Engineer: The target is peptidyl-tRNA hydrolase: MKQVIVMRADLNMGRGKIAAQACHGSLGSFKKADIRKIKEWEFEGEKKVVLKANSLQELFEIFELVKAADLPNYLVRDAGHTEIPSSTVTCLGIGPDDDEKIDKITQDLKLLK

The starting minibinder is: QNKANRAKRSPALQRQVERALDRALAQLMKLPAGSPDFKELLRLFAEFMRAVDNGDADAKVRRLRRRLEAKMRRL

Predicted complex (target, then binder):
């Protein structure tokens, strides 16, 4: 069992912002997951992997695949990216769910770092 | 450049943008995965988001918002 967070690396968010947005993705996706898979994931230590997407388009391609695979997921939108509130999608939370199901969709994405 | 256009966007237009995006996300979460409606709404949502984020001209932002809202009304 694992959770994956796919972050928009092209936004050049500071480390604190990345952490906060990833927390939103993790929590939002968790609330949609199967309770039995959540319990297994928690027992195993709540494994999280943070990957990057290099564009909004790449993130939405992953989102479409995740939704078609019926994986628990959550798109995070940030309302405070500029002086005037803007609405951009910053990351996608996926899971917790089976490693193999998530890997089929995310295996070609690189780690954030 | 396009950052300056974002900074100039009126508060009223920005609120309309925010509401349209919130409604579209809610519909995307409800629609069946892989359905024609899901695919079309996701395409319109992505196009609108890119225009907003890039600071495209207000006329284009308003046009894309209307297309997105029109699709949602047909759901």
């Amino acid at each position: 069992m694992k959770q994956v967070i796919v972050m928009r690396a092209d936004l050049n968010m500071g480390r604190g912002k990345i952490a906060a947005q990833a927390c939103h993705g993790s929590l939002g996706s968790f609330k949609k997951a199967d309770i039995r898979k959540i319990k297994e994931w928690e027992f195993e230590g709540e494994k999280k992997v943070v990957l990057k997407a290099n564009s909004l388009q790449e993130l939405f391609e992953i989102f479409e695949l995740v939704k078609a695979a019926d994986l628990p997921n959550y798109l995070v939108r940030d309302a405070g990216h500029t002086e005037i509130p803007s609405s951009t999608v910053t990351c996608l939370g996926i899971g917790p769910d089976d490693d193999e199901k998530i890997d089929k969709i995310t295996q070609d994405l690189k780690l954030l770092k | 450049q396009n950052k300056a256009n974002r900074a100039k966007r009126s508060p009223a237009l920005q609120r309309q943008v925010e509401r349209a995006l919130d409604r579209a996300l809610a519909q995307l979460m409800k629609l069946p995965a892989g359905s024609p409606d899901f695919k079309e709404l996701l395409r319109l949502f992505a196009e609108f988001m890119r225009a907003v984020d890039n600071g495209d001209a207000d006329a284009k932002v308003r046009r894309l918002r209307r297309r997105l809202e029109a699709k949602m009304r047909r759901l």

Analyst: All structures and mutation effects here come from computational prediction, with none measured in an experiment.

Engineer: What happens on mutating glutamine 14 to histidine, in the binder's first helix?

Analyst: The mutation is predicted to be neutral. Gln14 only grazes the target's loop residues Ser86 and Ser87, and histidine just brushes Ser86, so there seems little to lose or gain. The starting design remains the template, the best design so far, on which each variant is built.

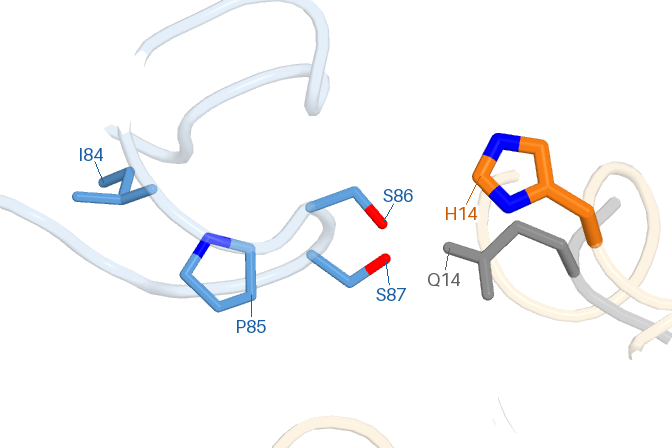
Binder glutamine 14 (gray) to histidine (orange), with target Ile84, Pro85, Ser86 and Ser87 in blue. These views use one predicted model apiece and draw its polar contacts as dashes; the text follows the consensus of the predictions, so the two can differ.

Engineer: And methionine 29 to tyrosine, near the end of that helix?

Analyst: This variant is expected to be a much stronger binder and becomes the template. Tyrosine gives up methionine's contact with target Lys32 but keeps the packing against Phe63 and the backbone hydrogen bond to Lys67. It adds a hydrogen bond to the backbone of target Leu75, which plausibly anchors the helix to that strand. Elsewhere, binder Lys39 and Asp53 gain contacts with target Glu64 and Thr88, respectively.

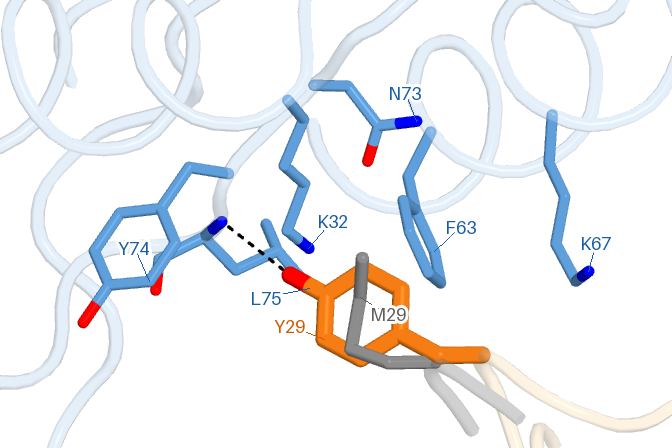
Binder methionine 29 to tyrosine, with target Lys32, Phe63, Lys67 and Leu75.

Engineer: How about alanine 33 to isoleucine in the connecting loop, plus methionine 49 to tryptophan in the second helix?

Analyst: By the model, that variant is far less likely to bind, and it is dropped. In the template, Ala33 rests against target Lys67 and Ala68, and Met49 against Leu56, Thr88 and Val89. Both replacements are bulkier and may not fit, but the variant cannot be placed reliably on the target, and this pair alone cannot show which is responsible.

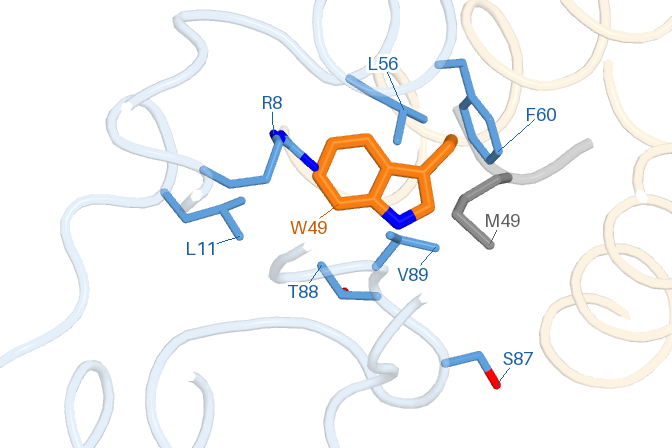
Binder methionine 49 to tryptophan, with target residues including Leu56, Thr88 and Val89.

Engineer: What about glutamate 18 to aspartate, in the first helix?

Analyst: The predicted effect is neutral, so the template stays. Glu18 skims target Arg77, Ala79 and Ser87, whereas the shorter aspartate forms a salt bridge with Arg77 and a hydrogen bond to Ser87. The contacts don't explain why this brings no benefit.

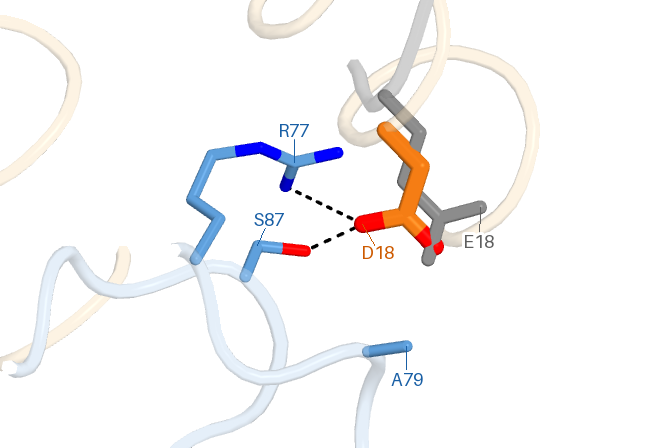
Binder glutamate 18 to aspartate, beside target Arg77, Ala79 and Ser87.

Engineer: Glutamine 14 to leucine together with tyrosine 29 to aspartate?

Analyst: A weaker binder is expected, and neither mutation is kept. Leucine cannot make the hydrogen bond that Gln14 has with target Ser87 in this template. Asp29 retains the backbone bond to target Lys67 and pairs with Lys32, but loses the Phe63 packing and the Leu75 bond. The new salt bridge apparently falls short of covering these losses, though the two mutations' effects cannot be separated.

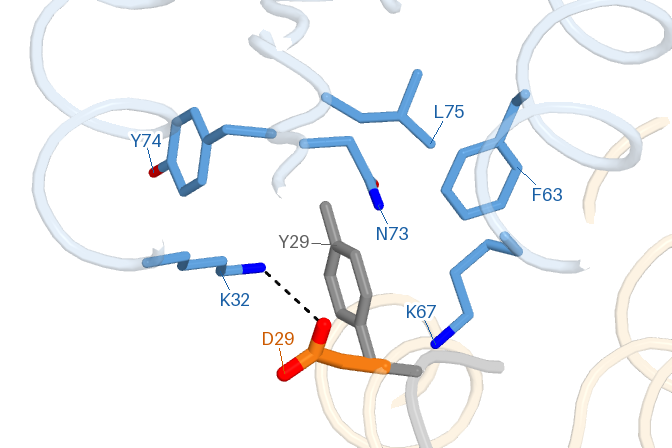
Binder tyrosine 29 to aspartate, with target Lys32, Phe63, Lys67 and Leu75.

Engineer: What does aspartate 53 to glutamate do, in the second helix?

Analyst: It is predicted to be beneficial and joins the template. Both residues touch target Thr88 and hydrogen-bond to it, but glutamate also forms a salt bridge with target Arg8. Its extra methylene probably brings that positive charge within easier reach.

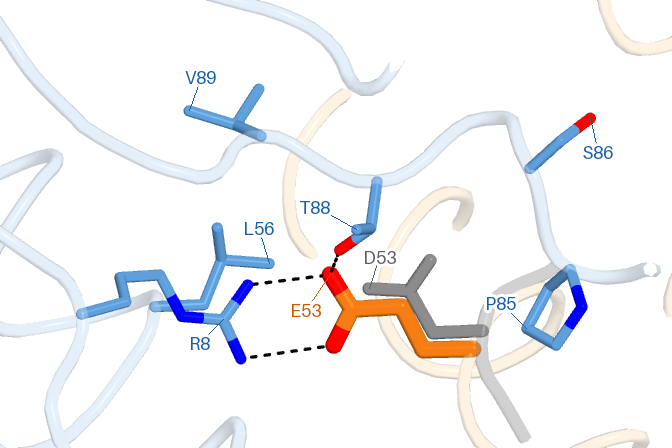
Binder aspartate 53 to glutamate, with target residues including Arg8 and Thr88.

Engineer: And tyrosine 29 to phenylalanine?

Analyst: The prediction is strongly deleterious, so Tyr29 stays. Phenylalanine preserves the packing on target Phe63 and the backbone bond to Lys67, but has no hydroxyl to offer the Leu75 backbone. Since that group is the only chemical difference, its hydrogen bond looks central to tyrosine's advantage. Methionine and aspartate miss this bond too.

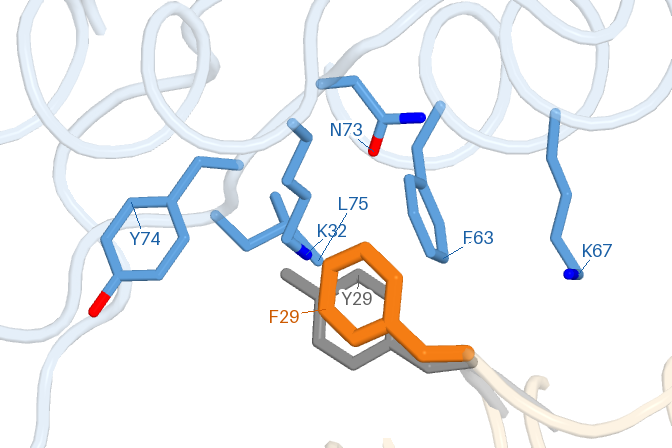
Binder tyrosine 29 to phenylalanine, near target Phe63, Lys67 and Leu75.

Engineer: How does phenylalanine 38 to asparagine fare, early in the second helix?

Analyst: The model makes it less likely to bind, and it is set aside. Phe38 lies against Phe63, Glu64 and Lys67 on a target helix. Asparagine trades that packing for hydrogen bonds to Glu64 and Lys67, while binder Tyr29 loses its backbone bond to Lys67. Charged side chains have nonpolar stems, and covering these with a ring may be worth more than polar bonds that compete with water.

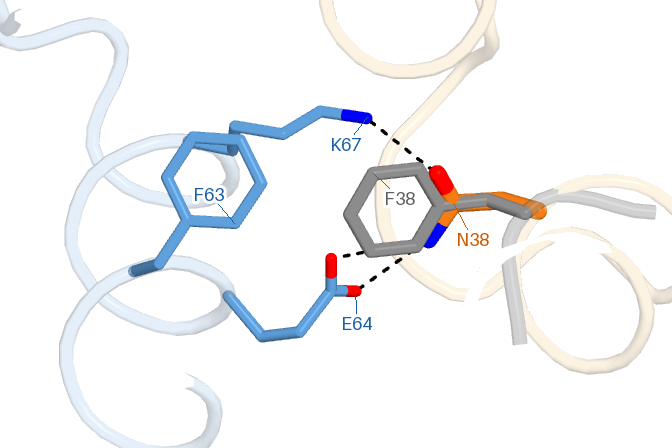
Binder phenylalanine 38 to asparagine, with target Phe63, Glu64 and Lys67.

Engineer: What about methionine 49 to tryptophan on its own?

Analyst: It is expected to be a much weaker binder, so methionine remains. Here Met49 touches target Thr88 and Val89. Tryptophan also reaches Leu56, Phe60, Arg77 and Ser87, with a hydrogen bond to the Ser87 backbone. Those added contacts don't explain the result; perhaps the large, rigid ring disturbs how the helix sits. This mutation could also account for the earlier pair's outcome, leaving Ile33 unjudged.

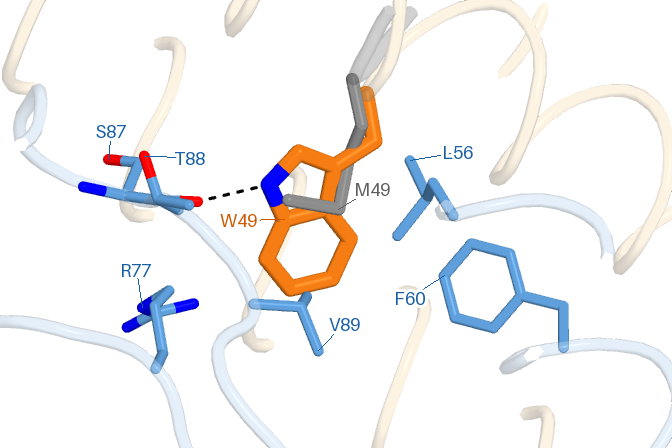
Binder methionine 49 to tryptophan, among target Leu56, Phe60, Arg77, Ser87, Thr88 and Val89.

Engineer: Back in the first helix, leucine 21 to alanine?

Analyst: That variant is more likely to bind, by the model, and is the new template. Leucine contacts target Arg77 and Ser87, and alanine keeps only Arg77. Binder Met49 shifts from target Thr88 to Ser87, so the smaller, helix-favoring residue may let its neighbors settle. That is tentative, especially as binder Glu53 also ends up near the like charge of target Asp10.

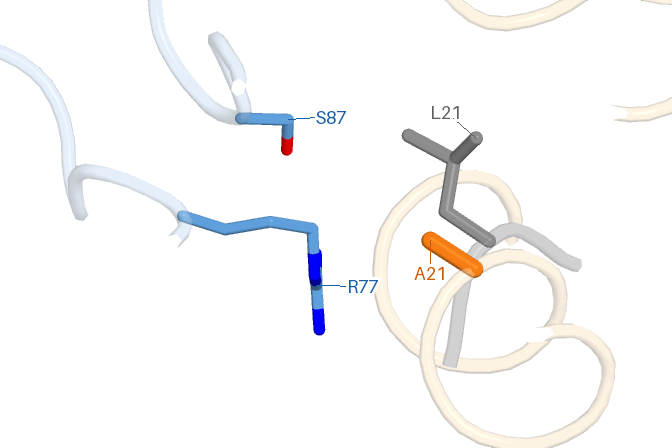
Binder leucine 21 to alanine, beside target Arg77 and Ser87.

Engineer: And leucine 25 to tryptophan in that helix, with leucine 31 to tyrosine in the loop?

Analyst: Together they are predicted to be highly deleterious and are discarded. Leu25 sits against target Leu75 and Arg77, while tryptophan touches only Leu75. Position 31 keeps its backbone bond to target Lys67. Farther off, binder Glu18 loses its salt bridge to Arg77, and both it and Gln14 lose hydrogen bonds to target Ser87. Added bulk may displace the helix, but neither mutation is tested alone.

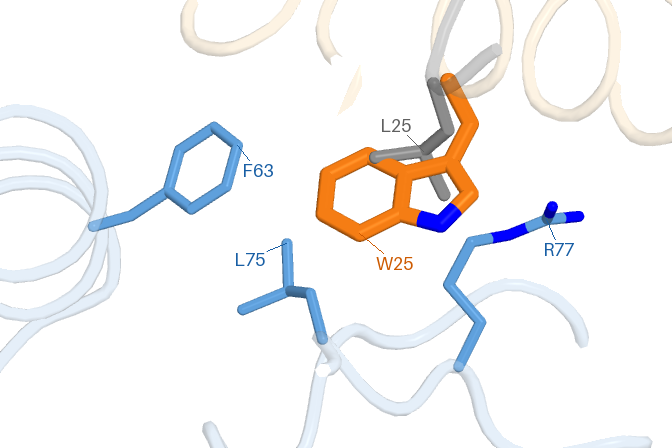
Binder leucine 25 to tryptophan, with target Phe63, Leu75 and Arg77.

Engineer: What comes of lysine 39 to isoleucine, in the second helix?

Analyst: Predicted binding is about the same, and the template is unchanged. Lysine's salt bridge with target Glu64 gives way to a glancing contact, which suggests that the bridge contributes little.

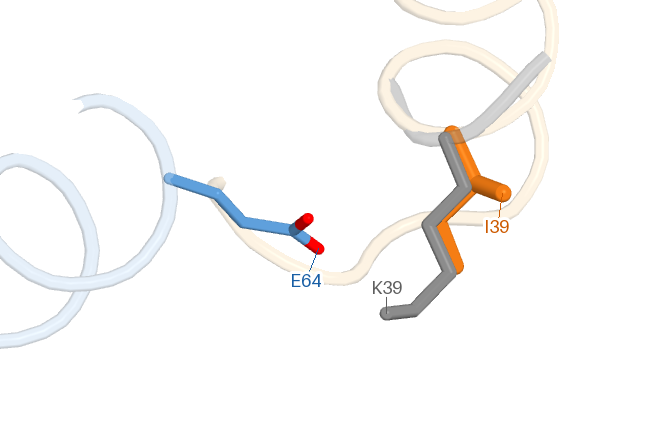
Binder lysine 39 to isoleucine, near target Glu64.

Engineer: How does glutamate 18 to aspartate do on the current template?

Analyst: Again it is predicted to be neutral and is not adopted. This time both acids pair with target Arg77 and hydrogen-bond to Ser87, so either length appears to serve.

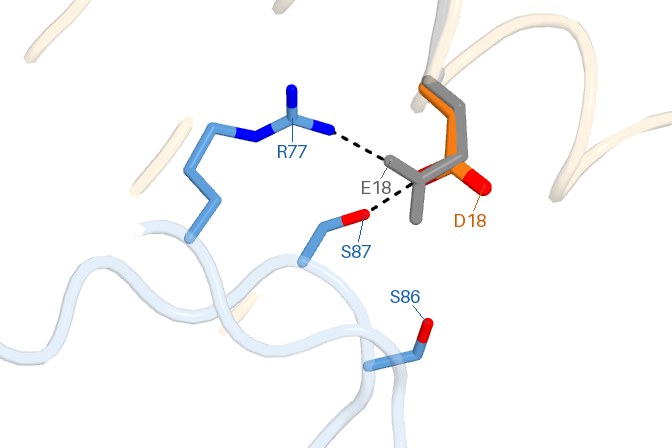
Binder glutamate 18 to aspartate, with target Arg77, Ser86 and Ser87.

Engineer: And lysine 39 to arginine?

Analyst: The variant is about as likely to bind as the template, by the model, so lysine stays. Arginine preserves both the positive charge and the salt bridge to target Glu64, consistent with a tolerant position.

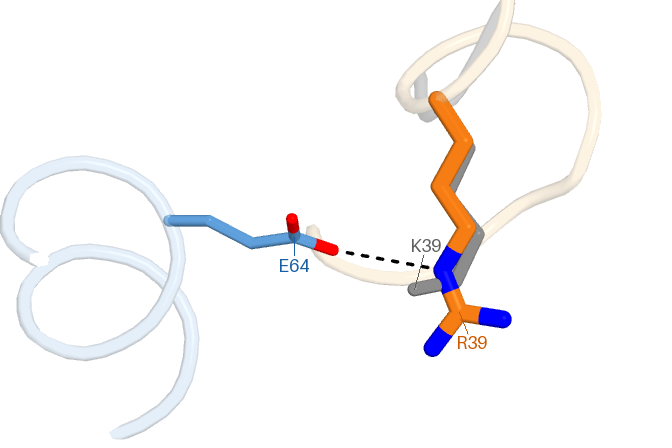
Binder lysine 39 to arginine, beside target Glu64.

Engineer: What about glutamate 18 to aspartate combined with alanine 46 to phenylalanine, in the second helix?

Analyst: A stronger binder is expected, and both mutations enter the template. Asp18 keeps the bonds to target Arg77 and Ser87 and is neutral alone on the same template, so the gain probably comes from Phe46. Alanine touches only target Phe60, whereas the ring spans Leu56, Gln57 and Phe60. Covering this largely nonpolar patch seems to outweigh losing binder Phe38's contact with target Phe63 and binder Lys39's salt bridge.

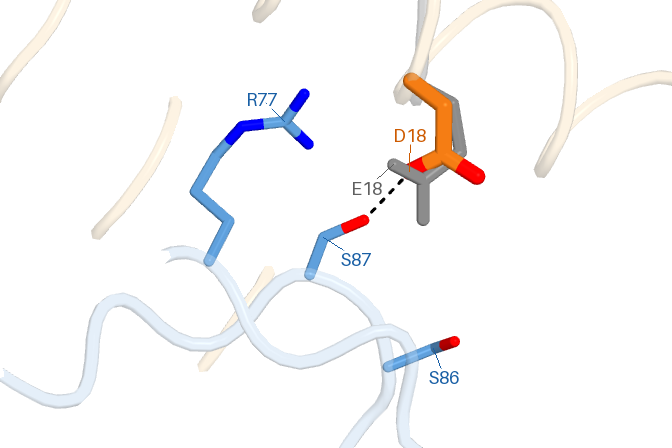
Binder glutamate 18 to aspartate, near target Arg77, Ser86 and Ser87.

Engineer: And glutamine 14 to serine?

Analyst: It is neutral in the prediction and is not carried forward. Gln14 hydrogen-bonds to target Ser87, while the shorter serine finds no consistent partner, so that bond appears dispensable.

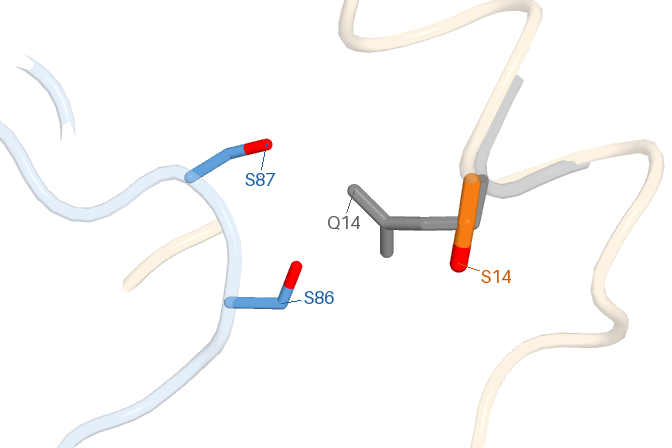
Binder glutamine 14 to serine, with target Ser86 and Ser87.

Engineer: Which design ranks highest overall?

Analyst: The one carrying Asp18, Ala21, Tyr29, Phe46 and Glu53. It has a confidently modelled interface and is expected to be a much stronger binder than the start: QNKANRAKRSPALQRQVDRAADRALAQLYKLPAGSPDFKELLRLFFEFMRAVENGDADAKVRRLRRRLEAKMRRL

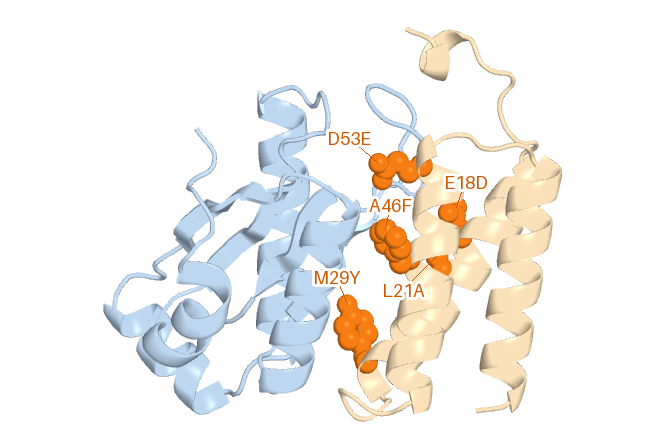
The final complex, with the target pale blue, the binder pale orange and side chains that differ from the start as orange spheres.

Engineer: So what does this target want from a binder?

Analyst: The predictions favor a nonpolar core with a polar anchor: tyrosine at binder position 29, its ring on target Phe63 and its hydroxyl on the Leu75 backbone. They favor phenylalanine at 38 and 46 along the target helix running from Leu56 to Lys67, where binder Leu42 and Phe45 also meet Phe60. Near target Arg77 and Ser87, they prefer a small residue at 21 and flexible methionine at 49. Acids face the target's arginines, with binder positions 18 and 22 at Arg77 and position 53, preferably glutamate, at Arg8. Binder positions 14 and 39 look tolerant.

They disfavor removing the hydroxyl at 29, exchanging the ring at 38 for a small polar group, and placing tryptophan at 49, as well as the bulky pairing of Trp25 with Tyr31.